Mutating an antibody Fv against a large polyvalent protein associated domain-containing protein

The target, possibly a single domain of this protein: MAQAIITKFVNPTATRNPRVKATGWNGSLTITWRDDLGVYGNHRAAAEELIKKFNARAGVEFEIVAGGELPDQSGYAFIVA

The starting Fv, numbered sequentially along each chain: VH: QVQLQQSGTELKKPGASVKISCKATGYSITDHAMEWIKQRPGHGLEWIGEISLRRRYINYNENFKGKATFTANTSSNTVYMQLSSLTSEDSAVYYCARELDLGGLDYWGQGTLVTVSA VL: DIVMTQSQKFMSTSVGDRVSVTCKASQNVYDVVAWYQEKPGQSPKTLIYSATTRHSGVPDRFTGSASGTDFTLTITNVQSEDLAEYFCQQSYYSPATFGGGTKLEIK

The predicted pose of the binder on its target:
């Protein structure tokens, strides 16, 4: 069964740098925006970190198998299997 | 059918500037980012940067900050790159190319040759 | 900046052969790698994106593959029109960077 991860850009606040939030079937996390990554790269990095967390917890080896930008341009969807 | 049509060959003197156009047909420039690539003989391909109207985002390769400036005109569906303070190192073929959502480029312009000589 | 190394600058092959063009990334770029074909006198054309996905209209004799940081473009049943220079590109990191190119000669 394939699962999904959605990533979205998170605007900076007075005390926080820009971030990317990855949300999946069993949790979420955020990473700080990296200037050494491209736009897709930042979203991919967030999704990869969340997958590492899920894999470690469940003892499995999920990986990203497909993806695309959301229609409203707010982020990306990743298919994980 | 997606096509990117670039402006023609430019002959310039050192210190001048040049503005290269990239007119898109078959899609709206507000829907896909445009990237710019420099090609010099013996130096391969260099990424100059990208402009995304849908993301309200422009990113320049550090090596081209202050050299290259991107603008766009949505009514003519055209993206522009201006190169300032030209030197012989700026002599190259310059491509515009459309960005894929997952990274990489799917369609390339025909290229614009810029020659800078005294 | 990420270095994309195409260690073979020139390759020679014959019609009907199988040839592989290699590209190595200096660090992990996941599958965010594309392959481009530049024929003499023409602008580059996209063959492969996301390491393994053929762009629309690209013949199935062009195949992309990846293992870690090693990326390969394989051309089977090589045709005379495959005479070109082939470039890899990563775009996971900013700036996006290209390999130095591999010129394929067809005997």
């Amino acid at each position: 069964m394939a699962q999904a991860i959605i990533t979205k850009f998170v605007n900076p606040t007075a005390t926080r740098n820009p971030r990317v939030k990855a949300t999946g079937w069993n949790g979420s996390l955020t990473i700080t925006w990296r200037d050494d990554l491209g736009v897709y790269g930042n979203h991919r990095a967030a999704a990869e970190e969340l997958i590492k967390k899920f894999n470690a917890r469940a003892g499995v080896e999920f990986e990203i198998v497909a993806g695309g930008e959301l229609p409203d341009q707010s982020g990306y969807a990743f298919i994980v299997a | 059918q997606v096509q990117l049509q670039q402006s023609g060959t430019e002959l310039k003197k050192p210190g001048a500037s040049v503005k290269i156009s990239c007119k898109a047909t078959g899609y709206s420039i507000t829907d896909h980012a445009m990237e710019w690539i420099k090609q010099r003989p013996g130096h391969g391909l260099e990424w100059i940067g990208e402009i995304s109207l849908r993301r309200r985002y422009i990113n320049y390769n550090e090596n081209f900050k202050g050299k290259a400036t991107f603008t766009a005109n949505t009514s003519s569906n055209t993206v522009y790159m201006q190169l300032s303070s030209l030197t012989s190192e700026d002599s190259a073929v310059y491509y515009c190319a459309r960005e894929l959502d997952l990274g990489g480029l799917d369609y390339w312009g025909q290229g614009t040759l810029v020659t800078v000589s005294a | 900046d990420i270095v994309m190394t195409q260690s073979q600058k020139f390759m020679s092959t014959s019609v009907g052969d199988r040839v592989s063009v290699t590209c190595k990334a200096s660090q992990n770029v996941y599958d965010v790698v594309a392959w481009y074909q530049e024929k003499p006198g023409q602008s580059p054309k996209t063959l492969i994106y996301s390491a393994t996905t053929r762009h629309s209209g690209v013949p199935d004799r062009f195949t992309g593959s990846a293992s870690g940081t090693d990326f390969t473009l394989t051309i089977t049943n090589v045709q005379s029109e495959d005479l070109a220079e082939y470039f890899c590109q990563q775009s996971y990191y900013s700036p996006a960077t290209f390999g130095g190119g591999t010129k394929l000669e067809i005997k």

All structures and binding effects here are model predictions, not experimental findings.

1. The first change was heavy R54->F / light Y93->I, and the predicted outcome was a steep decline in binding. In the starting template, heavy R54 (CDR-H2) lay against target Q73 and light Y93 (CDR-L3) against target L37. The mutations removed a charge and an aromatic ring, but the mutant could not be placed reliably, so the cause stayed unclear.

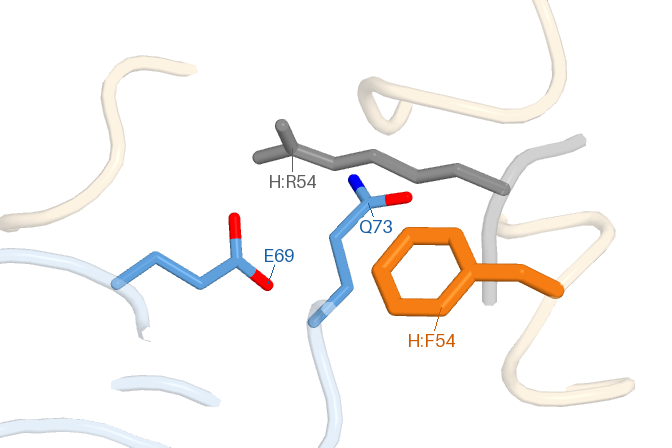
Heavy R54->F near target E69 and Q73, with the old side chain gray, the new one orange and target residues blue. In every panel, a dashed line is a polar contact in that particular model; some don't hold up in repeat predictions, and the text doesn't count them.

2. In the heavy L102->P / light Y92->E mutant, predicted recognition was far poorer than in the template. Heavy L102 (CDR-H3) had touched target Y40, G67 and Y76, while light Y92 (CDR-L3) covered target L37, G41 and R44. No dependable pose emerged. Proline may have constrained the loop, and glutamate would be a poor cover for leucine and glycine.

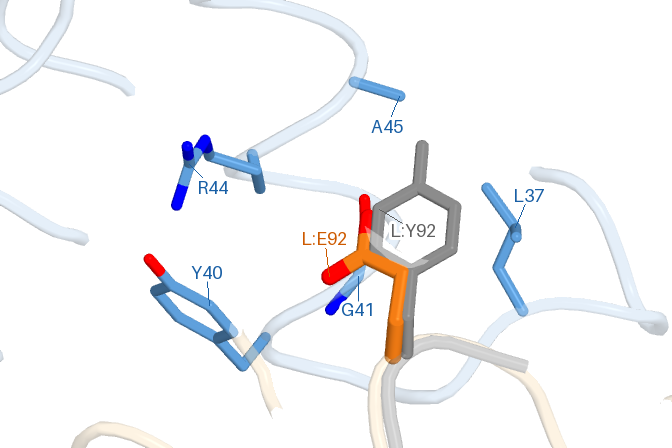
Light Y92->E laid onto the template's pose, near target L37, Y40, G41 and R44.

3. Introducing heavy R54->Y / R55->L sharply decreased predicted affinity. Heavy R55 (CDR-H2) had rested on target V39, salt-bridged to E69 and hydrogen bonded to Y76. Leucine can make neither polar interaction, and losing both arginines plausibly hurt beside an acidic residue, though the mutant's placement was too uncertain to tell.

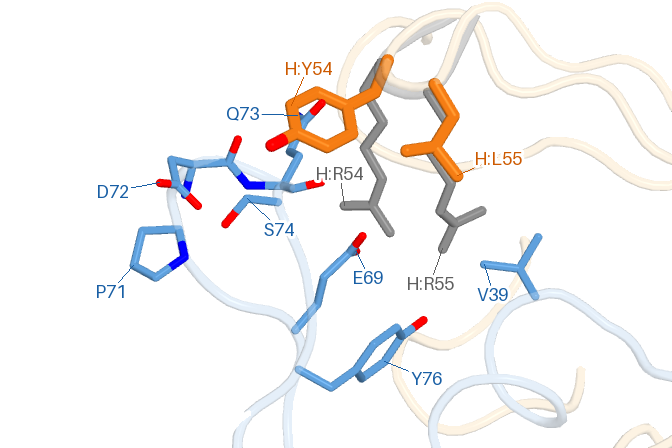
Heavy R54->Y / R55->L laid onto the template's pose, near target V39, E69, Q73 and Y76.

4. The binder was altered by light V32->I / Y92->W, and its modelled grip loosened greatly. Light V32 (CDR-L1) had sat against target Y40, and light Y92 against the same helix. Both replacements were bulkier, so crowding was possible, but there was no trustworthy complex to check.

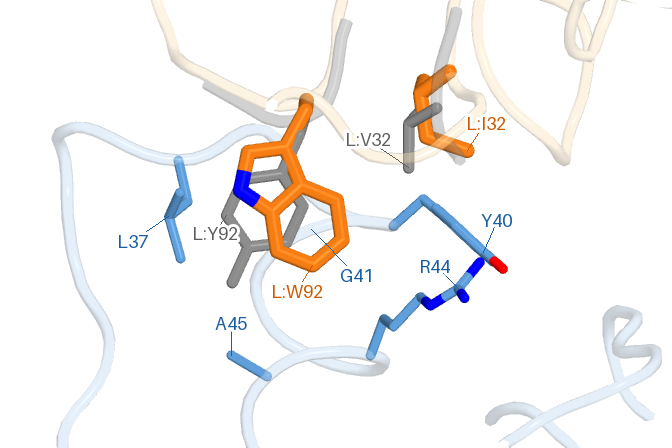
Light V32->I / Y92->W near target L37, Y40, G41 and R44.

5. Predicted binding strength for heavy D101->K / light Y92->F was higher than for the template. Heavy D101 (CDR-H3) had put a negative charge beside target E69. Lysine turned that into a salt bridge and kept the backbone hydrogen bond to target Y76. Light F92 preserved the tyrosine's contacts, including a backbone hydrogen bond with target G38. Relief of charge repulsion was the likeliest explanation, although neither mutation was tested alone. A few contacts disappeared elsewhere, including light D31's salt bridge to target R44. This mutant became the template.

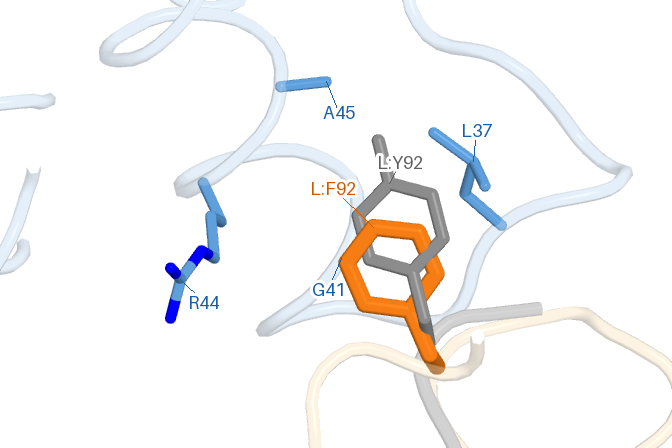
Light Y92->F near target L37, G41 and R44.

6. Next came heavy N59->K / L102->D, and the predicted outcome was a decline. Heavy K59 (CDR-H2) kept the asparagine's hydrogen bond to the target D35 backbone. Heavy D102 held on to target Y40 but lost G68 and Y76. The salt bridge to target E69 also passed from heavy K101 to heavy R54. A short, charged side chain probably suited this partly aromatic surface less than leucine did.

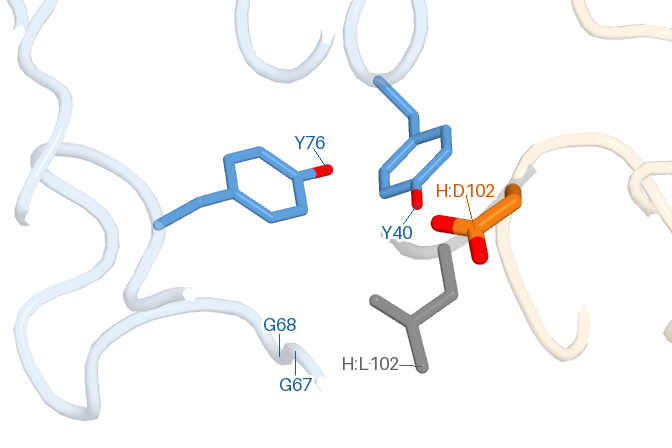
Heavy L102->D near target Y40, G68 and Y76.

7. With heavy L102->W / light Y30->Q, computed recognition fell far below the template's. The tryptophan spread across target G67, G68, E69 and Y76 but left Y40. Light Y30 (CDR-L1) had only grazed target R44 and E48, whereas glutamine hydrogen bonded to R44. These contacts did not obviously explain so large a drop.

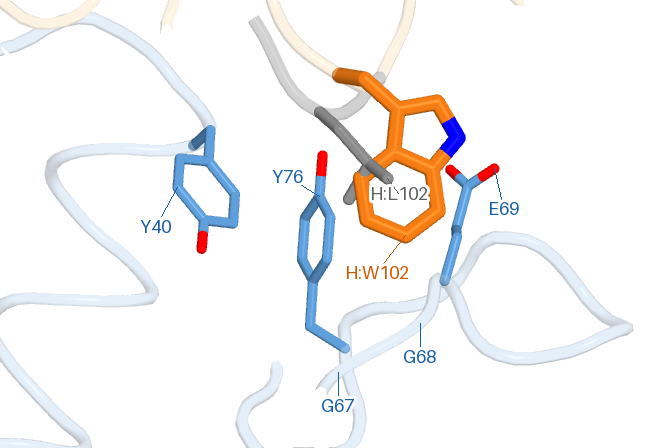
Heavy L102->W near target Y40, G67, G68, E69 and Y76.

8. Introducing heavy R55->L / R56->L greatly reduced predicted affinity. In this template, heavy R55 lay across target F9, W33 and V39, and leucine reached only V39. Heavy position 56 (CDR-H2) had no stable contact either way. Arginine's long chain and flat, charged tip suit aromatic rings, so losing those contacts may have mattered.

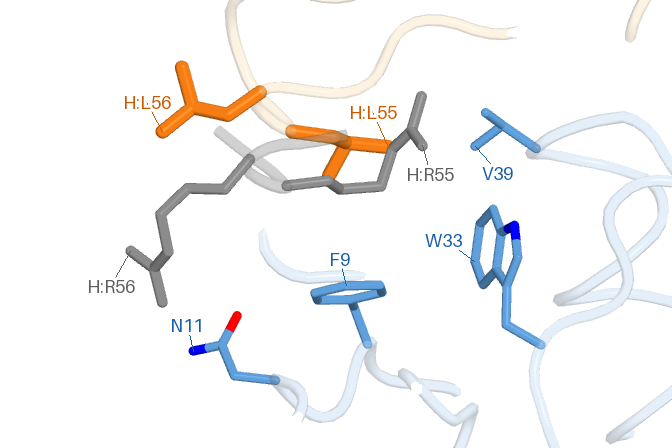
Heavy R55->L / R56->L near target F9, W33 and V39.

9. The binder was altered by heavy R56->N / K101->F, and its modelled grip tightened greatly. Phenylalanine gave up the salt bridge but nestled against target V39, E69, Q73, G75 and Y76, keeping the backbone hydrogen bond to Y76. Heavy R54 gained hydrogen bonds to the target D72 and Q73 backbone, and heavy L102 traded target Y40 for E69. Heavy N56 still made no lasting contact. Filling the space at heavy 101 seemed worth more than pairing charges, though an indirect effect of N56 remained possible. This became the new template.

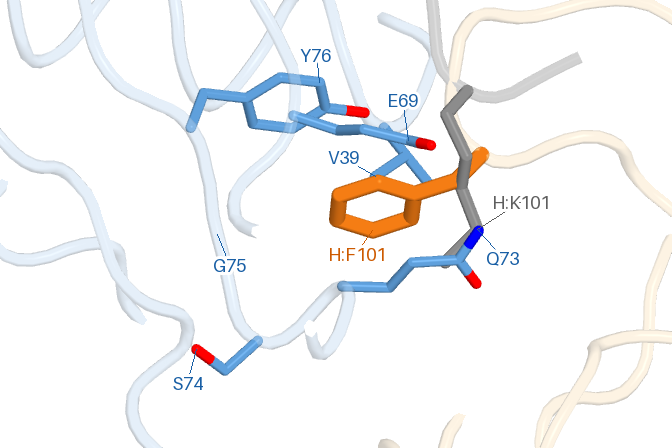
Heavy K101->F near target V39, E69, Q73, G75 and Y76.

10. Predicted binding strength for heavy E99->S / light S94->N was above the template's. Heavy E99 (CDR-H3) had only brushed target V39, and serine made no steady contact. Light N94 (CDR-L3) kept the serine's hydrogen bonds to the target D35 and D36 backbone and replaced packing on L37 with a hydrogen bond to its backbone. That bond may have helped, as may removing a negative charge near an acidic site. Both mutations were carried into the template.

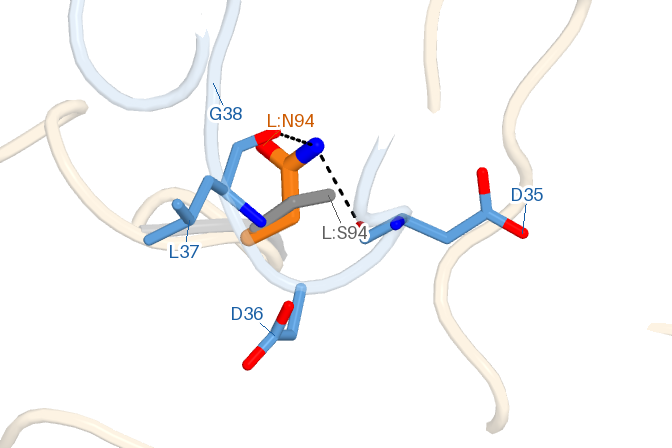
Light S94->N near target D35, D36, L37 and G38.

11. The next change was heavy L102->P / light F92->P, and the predicted outcome was a severe decline. Heavy P102 kept target Y76 but lost E69, and heavy F101 lost its backbone hydrogen bond to Y76. Light P92 retained target Y40 and the G38 backbone bond but no longer covered L37, G41 or R44. The prolines probably both shrank the interface and distorted the CDR3 loops.

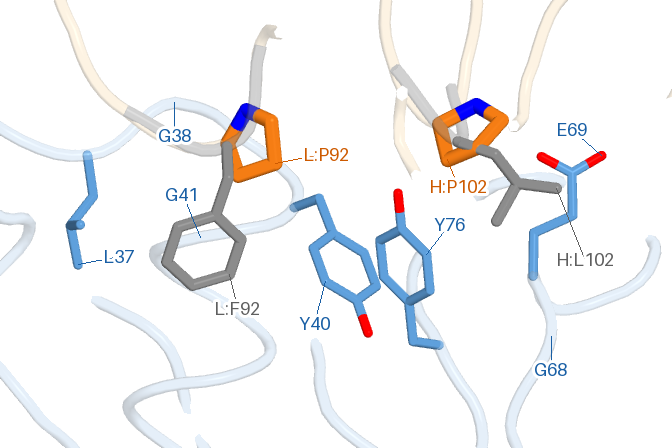
Heavy L102->P / light F92->P near target L37, Y40, G41, E69 and Y76.

12. In the heavy F101->N / light Y30->Q mutant, predicted recognition was much poorer than in the template. Asparagine hydrogen bonded to target E69 and kept the backbone bond to Y76, but lost the ring's packing on V39, Q73, G75 and Y76. Light Q30 only skimmed target R44, where tyrosine had rested. Heavy R55 regained its salt bridge to target E69, while heavy Y57 lost two hydrogen bonds. Again, polar contacts seemed no substitute for a ring at heavy 101.

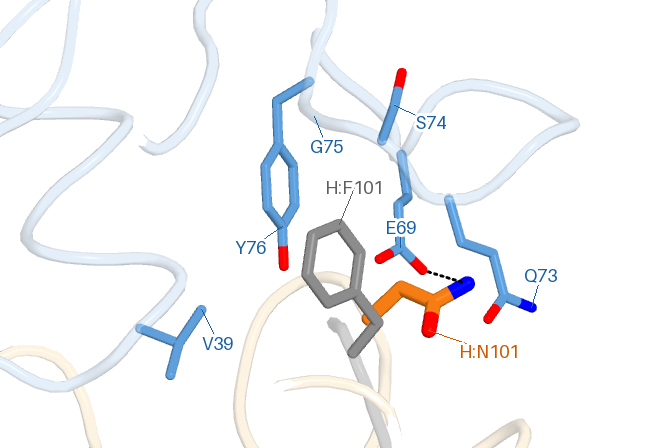
Heavy F101->N near target V39, E69, Q73, G75 and Y76.

13. Introducing heavy Y57->H / light Y93->E cut predicted affinity sharply. Heavy Y57 (CDR-H2) had leaned on target W33 and hydrogen bonded to both W33 and D35. The shorter histidine kept only the D35 bond. Light E93 lost the packing on target L37 and brought a negative charge near D36, so either mutation could have been costly.

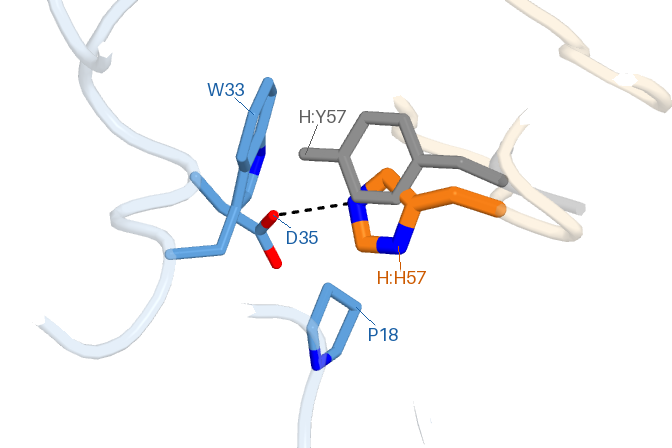
Heavy Y57->H near target P18, W33 and D35.

14. The binder was altered by heavy Y57->W / light Y93->L, and its modelled grip weakened drastically. No credible pose was found. Tryptophan lacks the hydroxyl that probably linked heavy Y57 to target W33 and D35, and leucine may not have matched tyrosine's fit against target L37.

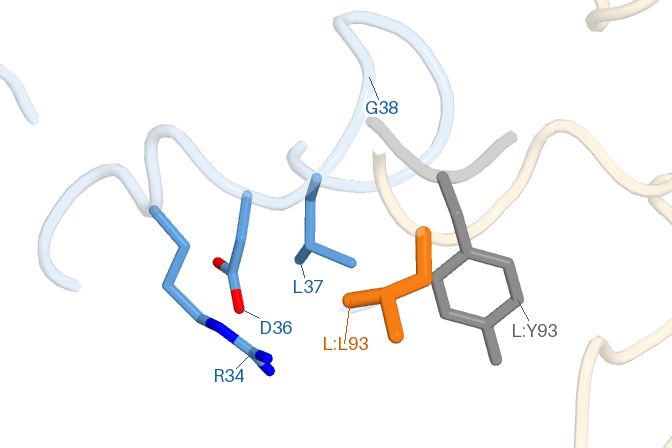
Light Y93->L near target D36, L37 and G38.

15. Predicted binding strength for heavy N59->T / light Y93->K was far below the template's. Threonine lost the hydrogen bond to the target D35 backbone, perhaps for lack of reach, since asparagine and lysine had both made it. Light K93 still touched target L37, but heavy Y57 lost its bond to target W33, and light F92 lost target R44. The damage seemed to spread to neighbouring residues.

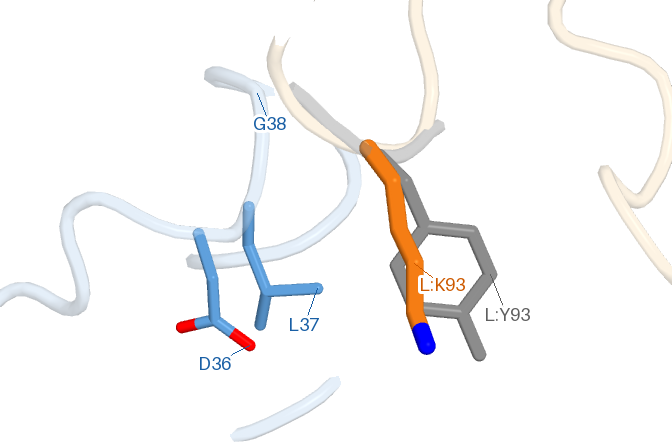
Light Y93->K near target D36, L37 and G38.

16. With heavy R54->K / R55->Y, the predicted outcome was a large decline. Lysine kept the hydrogen bond to the target Q73 backbone but lost the one to D72, along with the packing on Q73. Tyrosine touched target F9 but not W33, and heavy Y57 lost its bond to target D35. Arginine's broad tip, which can donate several hydrogen bonds, apparently offered more than charge alone.

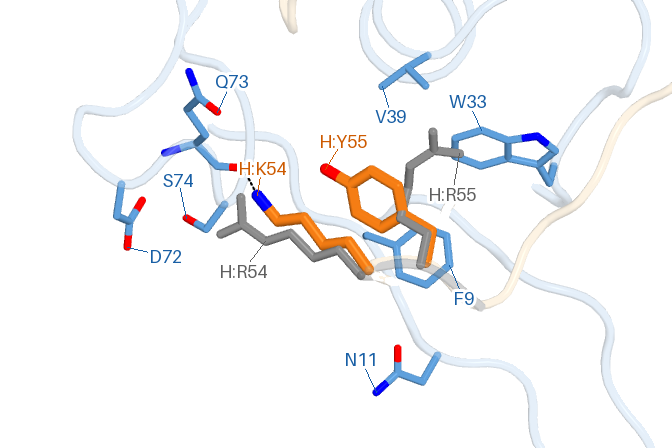
Heavy R54->K / R55->Y near target F9, W33, D72 and Q73.

The best design was mutant 10, predicted to bind far better than the start, with a confidently modelled interface. It carried heavy R56->N / E99->S / D101->F and light Y92->F / S94->N.

Its sequence: VH: QVQLQQSGTELKKPGASVKISCKATGYSITDHAMEWIKQRPGHGLEWIGEISLRRNYINYNENFKGKATFTANTSSNTVYMQLSSLTSEDSAVYYCARSLFLGGLDYWGQGTLVTVSA VL: DIVMTQSQKFMSTSVGDRVSVTCKASQNVYDVVAWYQEKPGQSPKTLIYSATTRHSGVPDRFTGSASGTDFTLTITNVQSEDLAEYFCQQSFYNPATFGGGTKLEIK

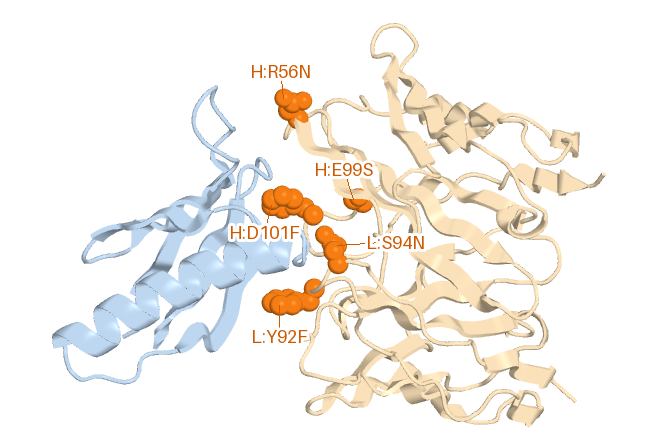
The final complex, with the target pale blue, the binder pale orange and the mutated side chains as orange spheres.

Since mutations came in pairs, preferences at single positions remain inferences. The predictions favored a phenylalanine at heavy 101, lying among target V39, E69 and Q73 to Y76, with leucine beside it at heavy 102. In CDR-H2, they favored arginine at heavy 54 for the target D72 and Q73 backbone, arginine at heavy 55 for target F9 and W33, tyrosine at heavy 57 for target W33 and D35, and a hydrogen bond donor such as asparagine at heavy 59.

On the light chain, they favored phenylalanine at 92 over target L37, Y40, G41 and R44, tyrosine at 93 against L37, and asparagine at 94 along the D35 to L37 backbone. Light Y30 and V32 stayed in place against target R44 and Y40. The predictions argued against acidic residues at heavy 101 and 102 or light 92 and 93, against proline or tryptophan at heavy 102 and light 92, and against trading a well-seated ring for a polar contact.